# Shaping a minibinder against a Flavobacteriales permease

A histidine sits on a loop of this target, a ring that can both make hydrogen bonds and pack against other side chains, in a site rich in isoleucine and phenylalanine. The target is an ABC transporter permease from Flavobacteriales, or possibly one domain of it, and its partner here was a 94-residue minibinder.

Target sequence: MKLKEDDIINIHHYLPHREPMLMVDYILELTEEKVVTSFKITDDNIFVHNNKLVEAGLIEHSAQTCSSILGQSFFEGPDIETKVIGFITNIKKIEIFSLPKVGDEITSRASLISQYENICNIFCETFNHDELIIRAEINLFIQKVQQ

Starting binder: GEKDFALMPTGPYYYQIFLFEKDENGSIEVSEPENEEELEEALEKVKADKKYLKNFLKILEAQLKNLKEIKEEFDTEFIEEQIEFIEDLIKRLK

A model of the two together, with the target as the first chain:
Amino acid sequence: MKLKEDDIINIHHYLPHREPMLMVDYILELTEEKVVTSFKITDDNIFVHNNKLVEAGLIEHSAQTCSSILGQSFFEGPDIETKVIGFITNIKKIEIFSLPKVGDEITSRASLISQYENICNIFCETFNHDELIIRAEINLFIQKVQQ
Amino acid sequence: GEKDFALMPTGPYYYQIFLFEKDENGSIEVSEPENEEELEEALEKVKADKKYLKNFLKILEAQLKNLKEIKEEFDTEFIEEQIEFIEDLIKRLK
């Protein structure tokens, strides 16, 4: 199923994270191999210090963005009750160029590079307006859990 | 200089401790502790900065709570291992 721009995705169905650890506001685009997310930096965010989102918050946002691509791609057959969880097994490369501040709205784009068995390699870039602020290539381990 | 670092608990599905190094252009490169000695050194640096430690513990405790909630739905060996690791980090930092 492809999502349209005017459809609202219930983020709670794609990510198990809840406040205060939920670091994605919207999924704007989602296919089997790509996702686009947005997130607004608010002053009450647990990762905000001195008016800026710290490195850990930016990495967490990127990881959640990457994980959300897996929520759709790994549903199997008619048993939609089976959930797929992705967790970072290692970081191949992360570069942080700047930190966003309270009031900024950041946009992330992640692409599935490859998958072998339960390991997915995903590339993610995040922009604050037109400025690239983080670039990440990470491996996620996929675990299927039946509810 | 010396490496600037942060121990960064990320997400309830994983934890990774990251070392941050600033390069010549002011960009931050991220890596992981390669062994227990590097992890212990990073933890000591966290403990030496009271303001940083307080926030780090707040994040760890939020992550632990979230992992325990997830465990109720996804009771796996990996989730249990993550809970134990975070509990150990909190204990070592307090």

Every structure and every verdict on binding came from computation, with nothing measured. At each step, a script made substitutions in the incumbent, the best binder so far, and the result was compared with it.

## The second helix and the target's His17 loop

The first step put histidine in place of Gln16, arginine in place of Asn55 and glutamate in place of Asn66. Gln16, on a binder loop, had grazed the target's Ile88. On the binder's second helix, Asn55 had hydrogen-bonded to the target's His49, while Asn66 only brushed its His17, Arg18 and Met21.

Together, these substitutions boosted predicted binding, and the design became the incumbent. The pose shifted, with His16 packing on the target's Ile88 and Arg55 on its His49. Glu66 lay against the target's His17 and Met21 and hydrogen-bonded to His17 and the backbone of Arg18. Glutamate's extra reach may have helped, though the credit belonged to all three changes jointly.

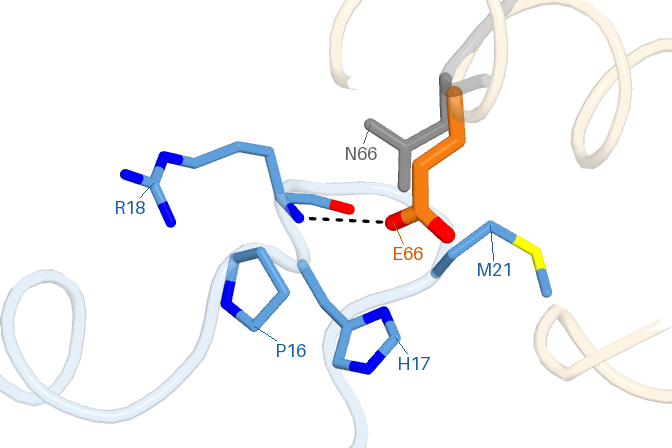
Glutamate in place of Asn66 near Pro16, His17, Arg18 and Met21, with the old side chain gray, the new one orange and target residues blue. These views use one predicted model apiece and draw its polar contacts as dashes; only those that persist from model to model count as bonds in the text.

Next came arginine in place of Lys58, a second-helix residue just within reach of the target's Ile46. Here is what that did in the model: it left affinity about where it was. Arginine made the same glancing contact with the same charge, and the incumbent stayed.

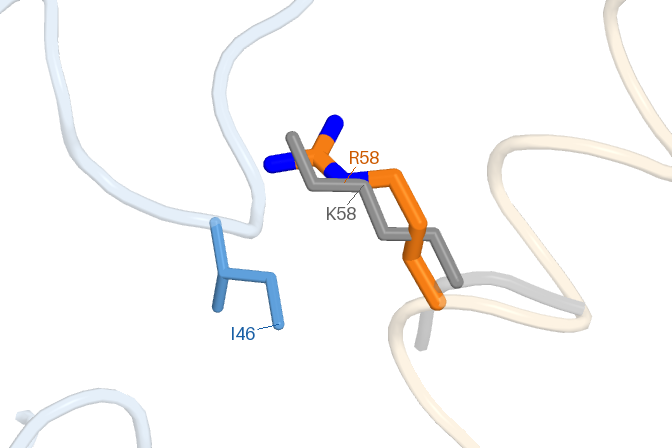
Arginine in place of Lys58, beside the target's Ile46.

Glycine in place of Glu66 changed the residue bonded to the target's His17 and Arg18. This was a predicted setback for binding. Glycine made no steady contact, and the binder's Ala62 came off the target's Met21. Losing the hydrogen bonds and packing was the likely cost, perhaps compounded by glycine's tendency to loosen helices.

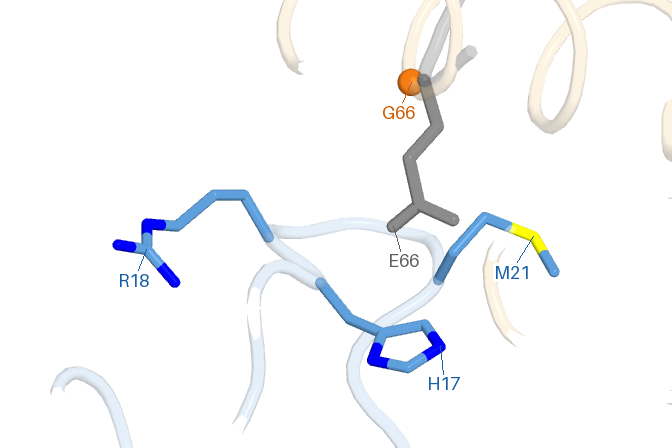
Glycine in place of Glu66, with the target's His17, Arg18 and Met21.

## Aromatic rings and the target's strands

The following step tried tyrosine in place of Phe18, a loop residue on the target's Ile59, and histidine in place of Phe78, a third-helix residue on the target's Phe87. The model expected binding to hold, so neither was kept. Tyr18 packed on the target's Ile91, while His78 stayed on Phe87, joined by the binder's Tyr14. Both positions seemed to tolerate a more polar ring.

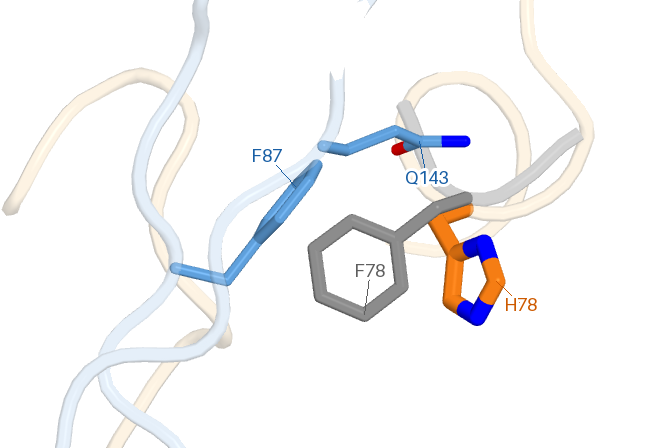
Histidine in place of Phe78, with the target's Phe87 and Gln143.

Another step combined isoleucine in place of Val30, tyrosine in place of Glu66 and serine in place of Glu73. Val30, on the binder's second strand, had packed on the target's Ile59 and Ile94. Glu66 had held the His17 loop, and Glu73 had formed a salt bridge with the target's Lys83.

The verdict was probably a much worse binder. In a shifted pose, Ile30 met the target's Ile91, Tyr66 bonded to the backbone of its Pro16, and Ser73 barely reached its Gln147. The binder's Ile28 also lost its backbone pairing with the target's Ile96. Giving up so many polar links at once may have been the problem.

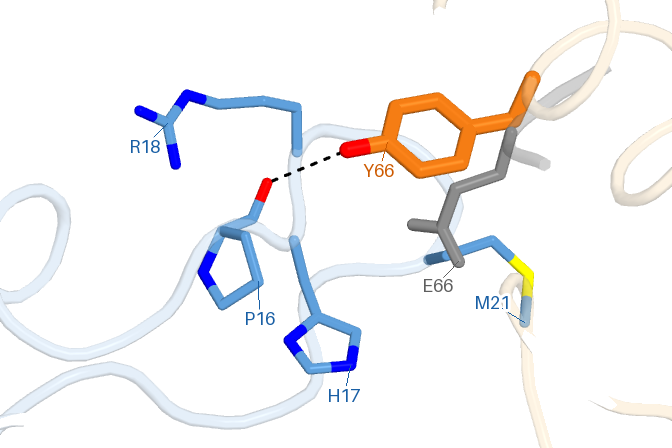
Tyrosine in place of Glu66, with the target's Pro16, His17, Arg18 and Met21.

Then came phenylalanine in place of Tyr13, valine in place of Ala62 and phenylalanine in place of Gln63. Tyr13, on a loop, had rested on the target's Ala63 and Ile88, and the two helix residues on its Met21. In this binder, the trio reduced predicted binding.

Phe13 packed on the target's His17, Gln64, Ser67 and Gly86, Val62 on its Pro20 and Met21, and Phe63 on its Met21 and Phe47. Despite that added packing, Glu66 lost hold of His17, suggesting that the bulkier groups had crowded out a useful interaction.

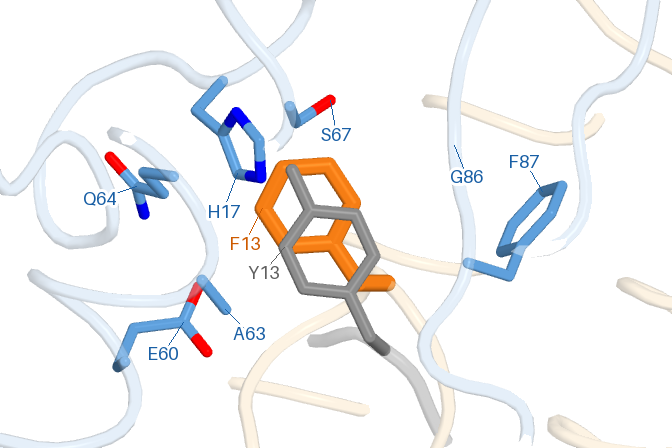
Phenylalanine in place of Tyr13, among target residues including His17, Gln64, Ser67 and Gly86.

Aspartate in place of Tyr13 and serine in place of Ala62 revisited the contacts with the target's Ala63, Ile88 and Met21. Their effect on computed affinity was a steep drop. The model could not place the binder with confidence, leaving no contacts to interpret. Putting polar groups against nonpolar surfaces was a plausible cause.

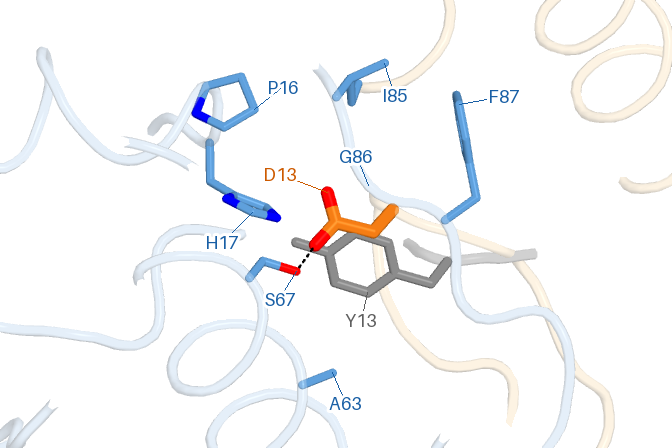
Aspartate in place of Tyr13, with target residues including Pro16, His17, Ala63 and Phe87.

## Around the target's His49 and Met21

Valine in place of Arg55 altered the residue lying against the target's His49. Introduced alone, it set predicted binding back. Valine still packed on His49, but farther along the helix Glu66 lost its hydrogen bond to the target's His17. A short, branched residue may have seated the helix less well than arginine did.

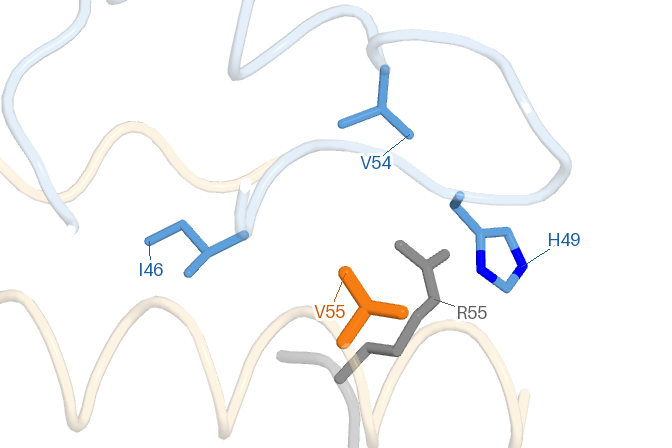
Valine in place of Arg55, with the target's Ile46, His49 and Val54.

The next step brought glutamate in place of Arg55, methionine in place of Phe74 and valine in place of Ile79. Arg55 had packed on the target's His49, loop residue Phe74 on its Lys83, Val84, Ile85 and Val145, and third-helix Ile79 on its Phe87. The model expected binding to fall sharply.

Glu55 remained on His49, but Met74 kept only Ile85 and Val145, and Val79 had no steady partner. The bond from Glu66 to the target's His17 vanished again. Reversed charge and thinner packing could both have contributed.

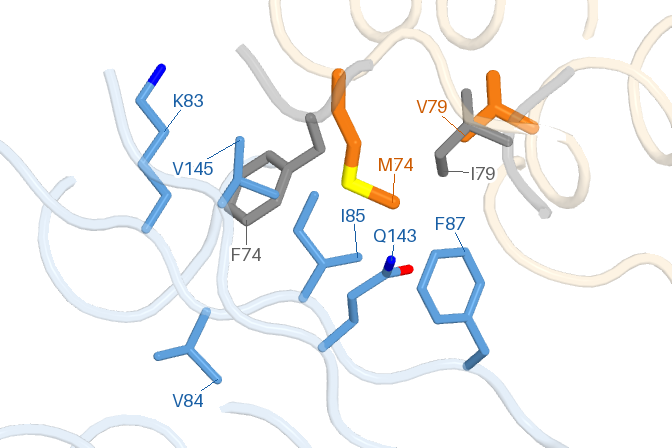
Methionine in place of Phe74 and valine in place of Ile79, with target residues including Lys83, Ile85, Phe87 and Val145.

Valine in place of Glu66 returned to the position facing the target's His17, Arg18 and Met21. The model marked it as probably a worse binder. Valine packed on Met21 but could not make side-chain hydrogen bonds. Taken with the glycine result, this suggested that the loop favored a polar partner and that packing alone fell short.

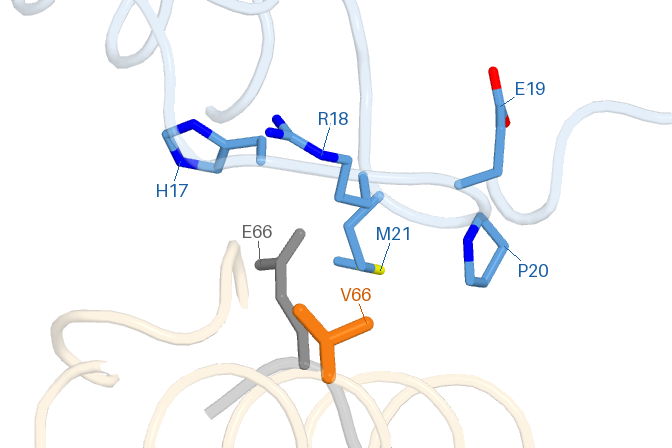
Valine in place of Glu66, with the target's loop from His17 to Met21.

Tyrosine in place of Phe20 was paired with lysine in place of Glu66. Phe20, on the binder's first strand, had packed on the target's Glu55 and Ile59, while Glu66 had bonded to the His17 loop. The pair greatly reduced predicted binding, and no reliable pose emerged. Lysine cannot accept hydrogen bonds as glutamate does, which offered one explanation, though the tyrosine could not be ruled out.

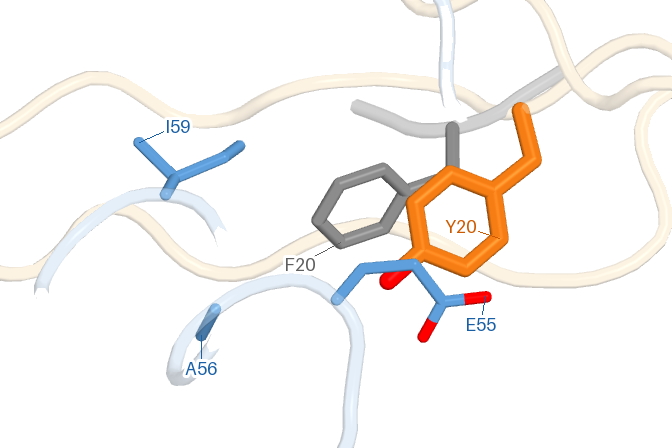
Tyrosine in place of Phe20, with the target's Glu55, Ala56 and Ile59.

Glutamate in place of Gln63 added a charge where the binder had packed on the target's Met21. Here is what followed: modelled affinity went down. Glu63 only skimmed Met21, Glu66 lost its bond to the target's His17, and Phe74 left the target's Ile85. A carboxylate was probably unwelcome so near both a nonpolar methionine and the binder's own Glu66.

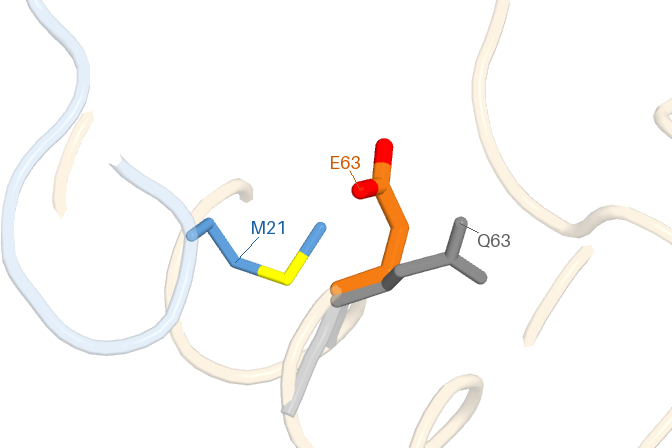
Glutamate in place of Gln63, beside the target's Met21.

## The strand edge and the second helix's near end

The next combination was asparagine in place of Phe18, isoleucine in place of Val30 and tyrosine in place of Phe78. These had touched the target's Ile59, its Ile59 and Ile94, and its Phe87, respectively. The set was a neutral change for predicted binding and was not retained.

Asn18 had no steady contact, Ile30 moved to the target's Ile91, and Tyr78 stayed on Phe87. As the pose shifted, the binder's Ile28 switched its backbone pairing from the target's Ile96 to Ile94. This edge apparently allowed more than one alignment.

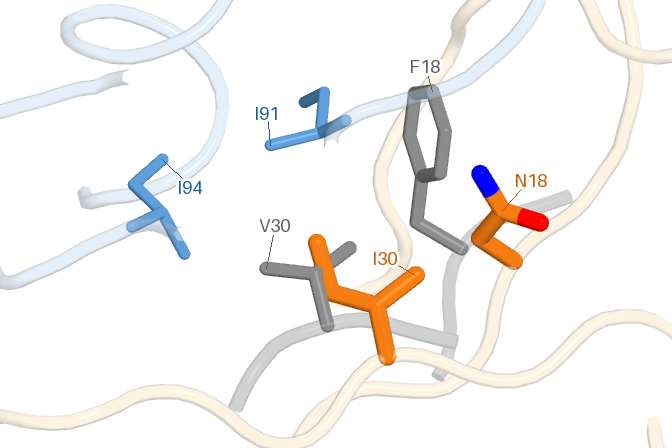
Isoleucine in place of Val30 and asparagine in place of Phe18 near the target's Ile91 and Ile94, with the old binder laid onto the new pose.

Aspartate in place of Lys51 changed a second-helix position with no steady target contact. The model expected binding to rise, and this became the incumbent. Asp51 had no steady contact either, but Arg55 gained a hydrogen bond to the target's His49, and the backbone of the binder's Gly11 gained one to the target's Glu60. Any effect was presumably indirect, perhaps because aspartate steadied the helix or nearby Arg55.

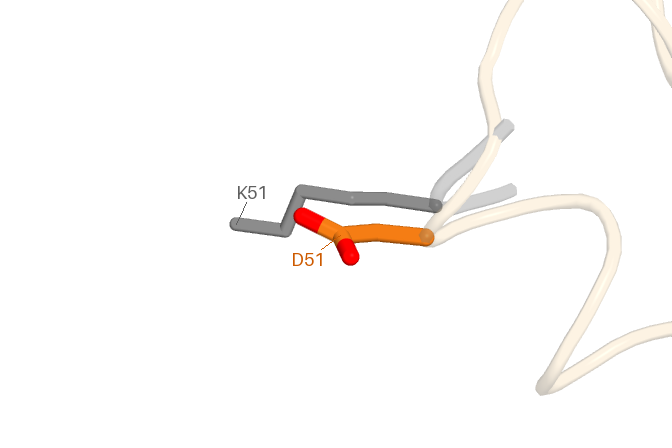
Aspartate in place of Lys51, with no target residue close enough to be drawn.

Alanine in place of Arg55 changed a residue that now both packed on and bonded to the target's His49. The call was probably a worse binder. Alanine hardly reached His49, and the binder's Gly11 and Pro12 lost their contacts with the target's Glu60 and His17. As with valine, the result suggested that arginine's length and polar tip mattered.

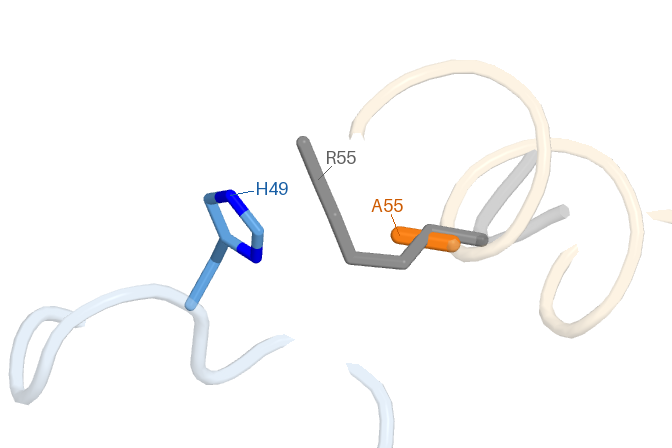
Alanine in place of Arg55, beside the target's His49.

Arginine in place of Lys58 returned, alongside valine in place of Ile79. The old residues had packed on the target's Ile46 and Phe87, respectively. In this binder, the pair did not appreciably alter predicted binding, and the incumbent stood. Arg58 kept Ile46, while Val79 lost Phe87 and the binder's Phe78 picked up the target's Gln143. The Ile79 contact looked dispensable in this setting.

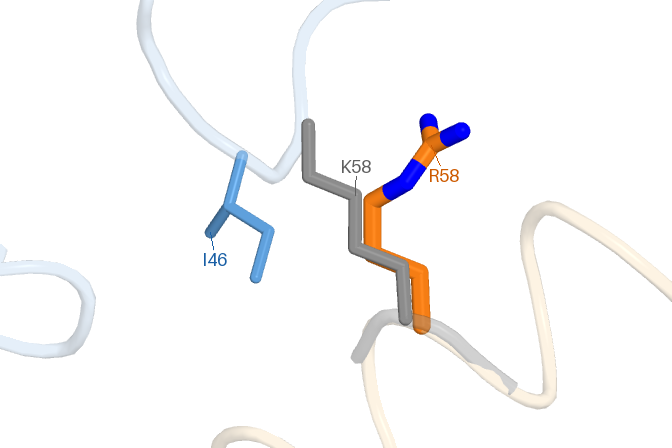
Arginine in place of Lys58, with the target's Ile46.

## The binder's loops and first strand

Three loop substitutions followed: isoleucine in place of Met8, aspartate in place of Tyr13 and aspartate in place of Glu32. Met8 had packed on the target's Ala56, Tyr13 on its Ala63, Phe87 and Ile88, and Glu32 had grazed its Asn90 and Ile91.

Together they lowered predicted affinity. Ile8 reached the target's Ala56 and Ile59, but neither aspartate made steady contact, and the binder's Phe20 came off that Ile59. Losing the Tyr13 ring was a likely contributor, although that substitution was never tested alone.

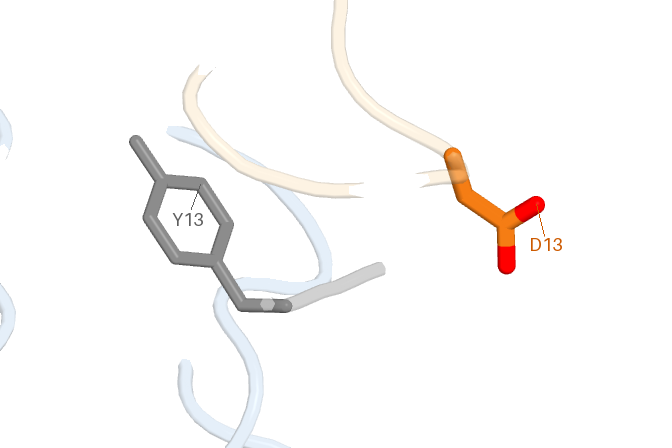
Aspartate in place of Tyr13, with the old binder laid onto the new pose and no target residue close enough to be drawn.

Glycine in place of Pro12 came with methionine in place of Phe20. Pro12 had packed on the target's His17, and Phe20 on its Glu55 and Ile59. The pair was a predicted improvement for binding and became the incumbent.

Gly12 only brushed the target's His17 and Gly86, and Met20 kept just its Glu55. The binder's Gly11 lost its bond to the target's Glu60, and Glu73 its salt bridge with the target's Lys83. The contacts did not explain the gain, though greater flexibility might have eased the fit.

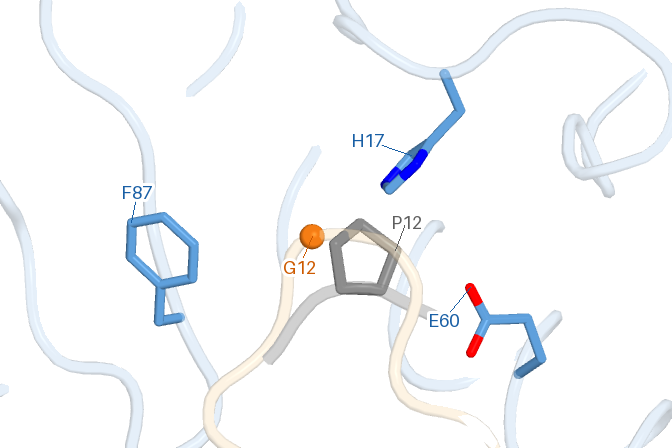
Glycine in place of Pro12, with the target's His17, Glu60 and Phe87.

## What this surface asks of a binder

That design was the best overall, carrying Gly12, His16, Met20, Asp51, Arg55 and Glu66. It had a confidently modelled interface and was predicted to bind far better than the start.

Final binder: GEKDFALMPTGGYYYHIFLMEKDENGSIEVSEPENEEELEEALEKVKADKDYLKRFLKILEAQLKELKEIKEEFDTEFIEEQIEFIEDLIKRLK

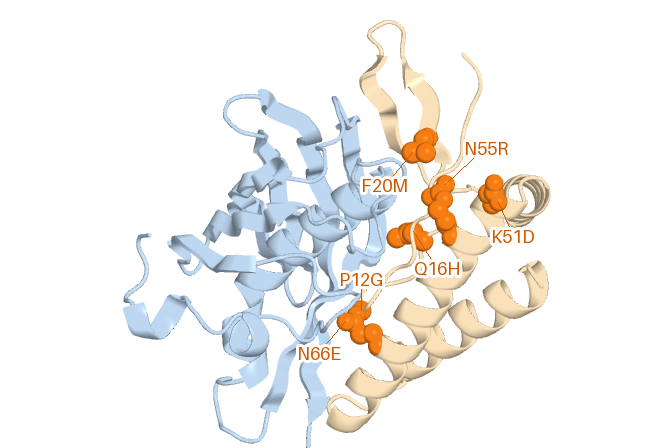
The whole final complex, with the target pale blue, the binder pale orange and side chains that differ from the start as orange spheres.

The predictions favored two polar anchors on the binder's second helix: glutamate at 66, bonding to the target's His17 and Arg18 backbone, and arginine at 55, against its His49. Between them, they favored small Ala62 and uncharged Gln63 near the target's Met21. Aspartate was preferred to lysine at 51, even without direct contact.

Nonpolar packing and strand pairing carried much of the rest. The binder's Ile59 covered the target's Ile46 and Phe47, Phe74 its Ile85 and Val145, and Phe78 its Phe87, while Ile28 and Val30 paired backbones with the target's Ile96 and Ile94. Binder positions 18, 58 and 78 appeared tolerant of the changes tried, and glycine at 12 with methionine at 20 was favored as a pair.

The predictions argued against shortening Arg55, replacing Glu66 or putting a negative charge at 63. More tentatively, they favored keeping Tyr13 and avoiding extra bulk around the target's Met21, where added packing came with the loss of the Glu66 bond to His17.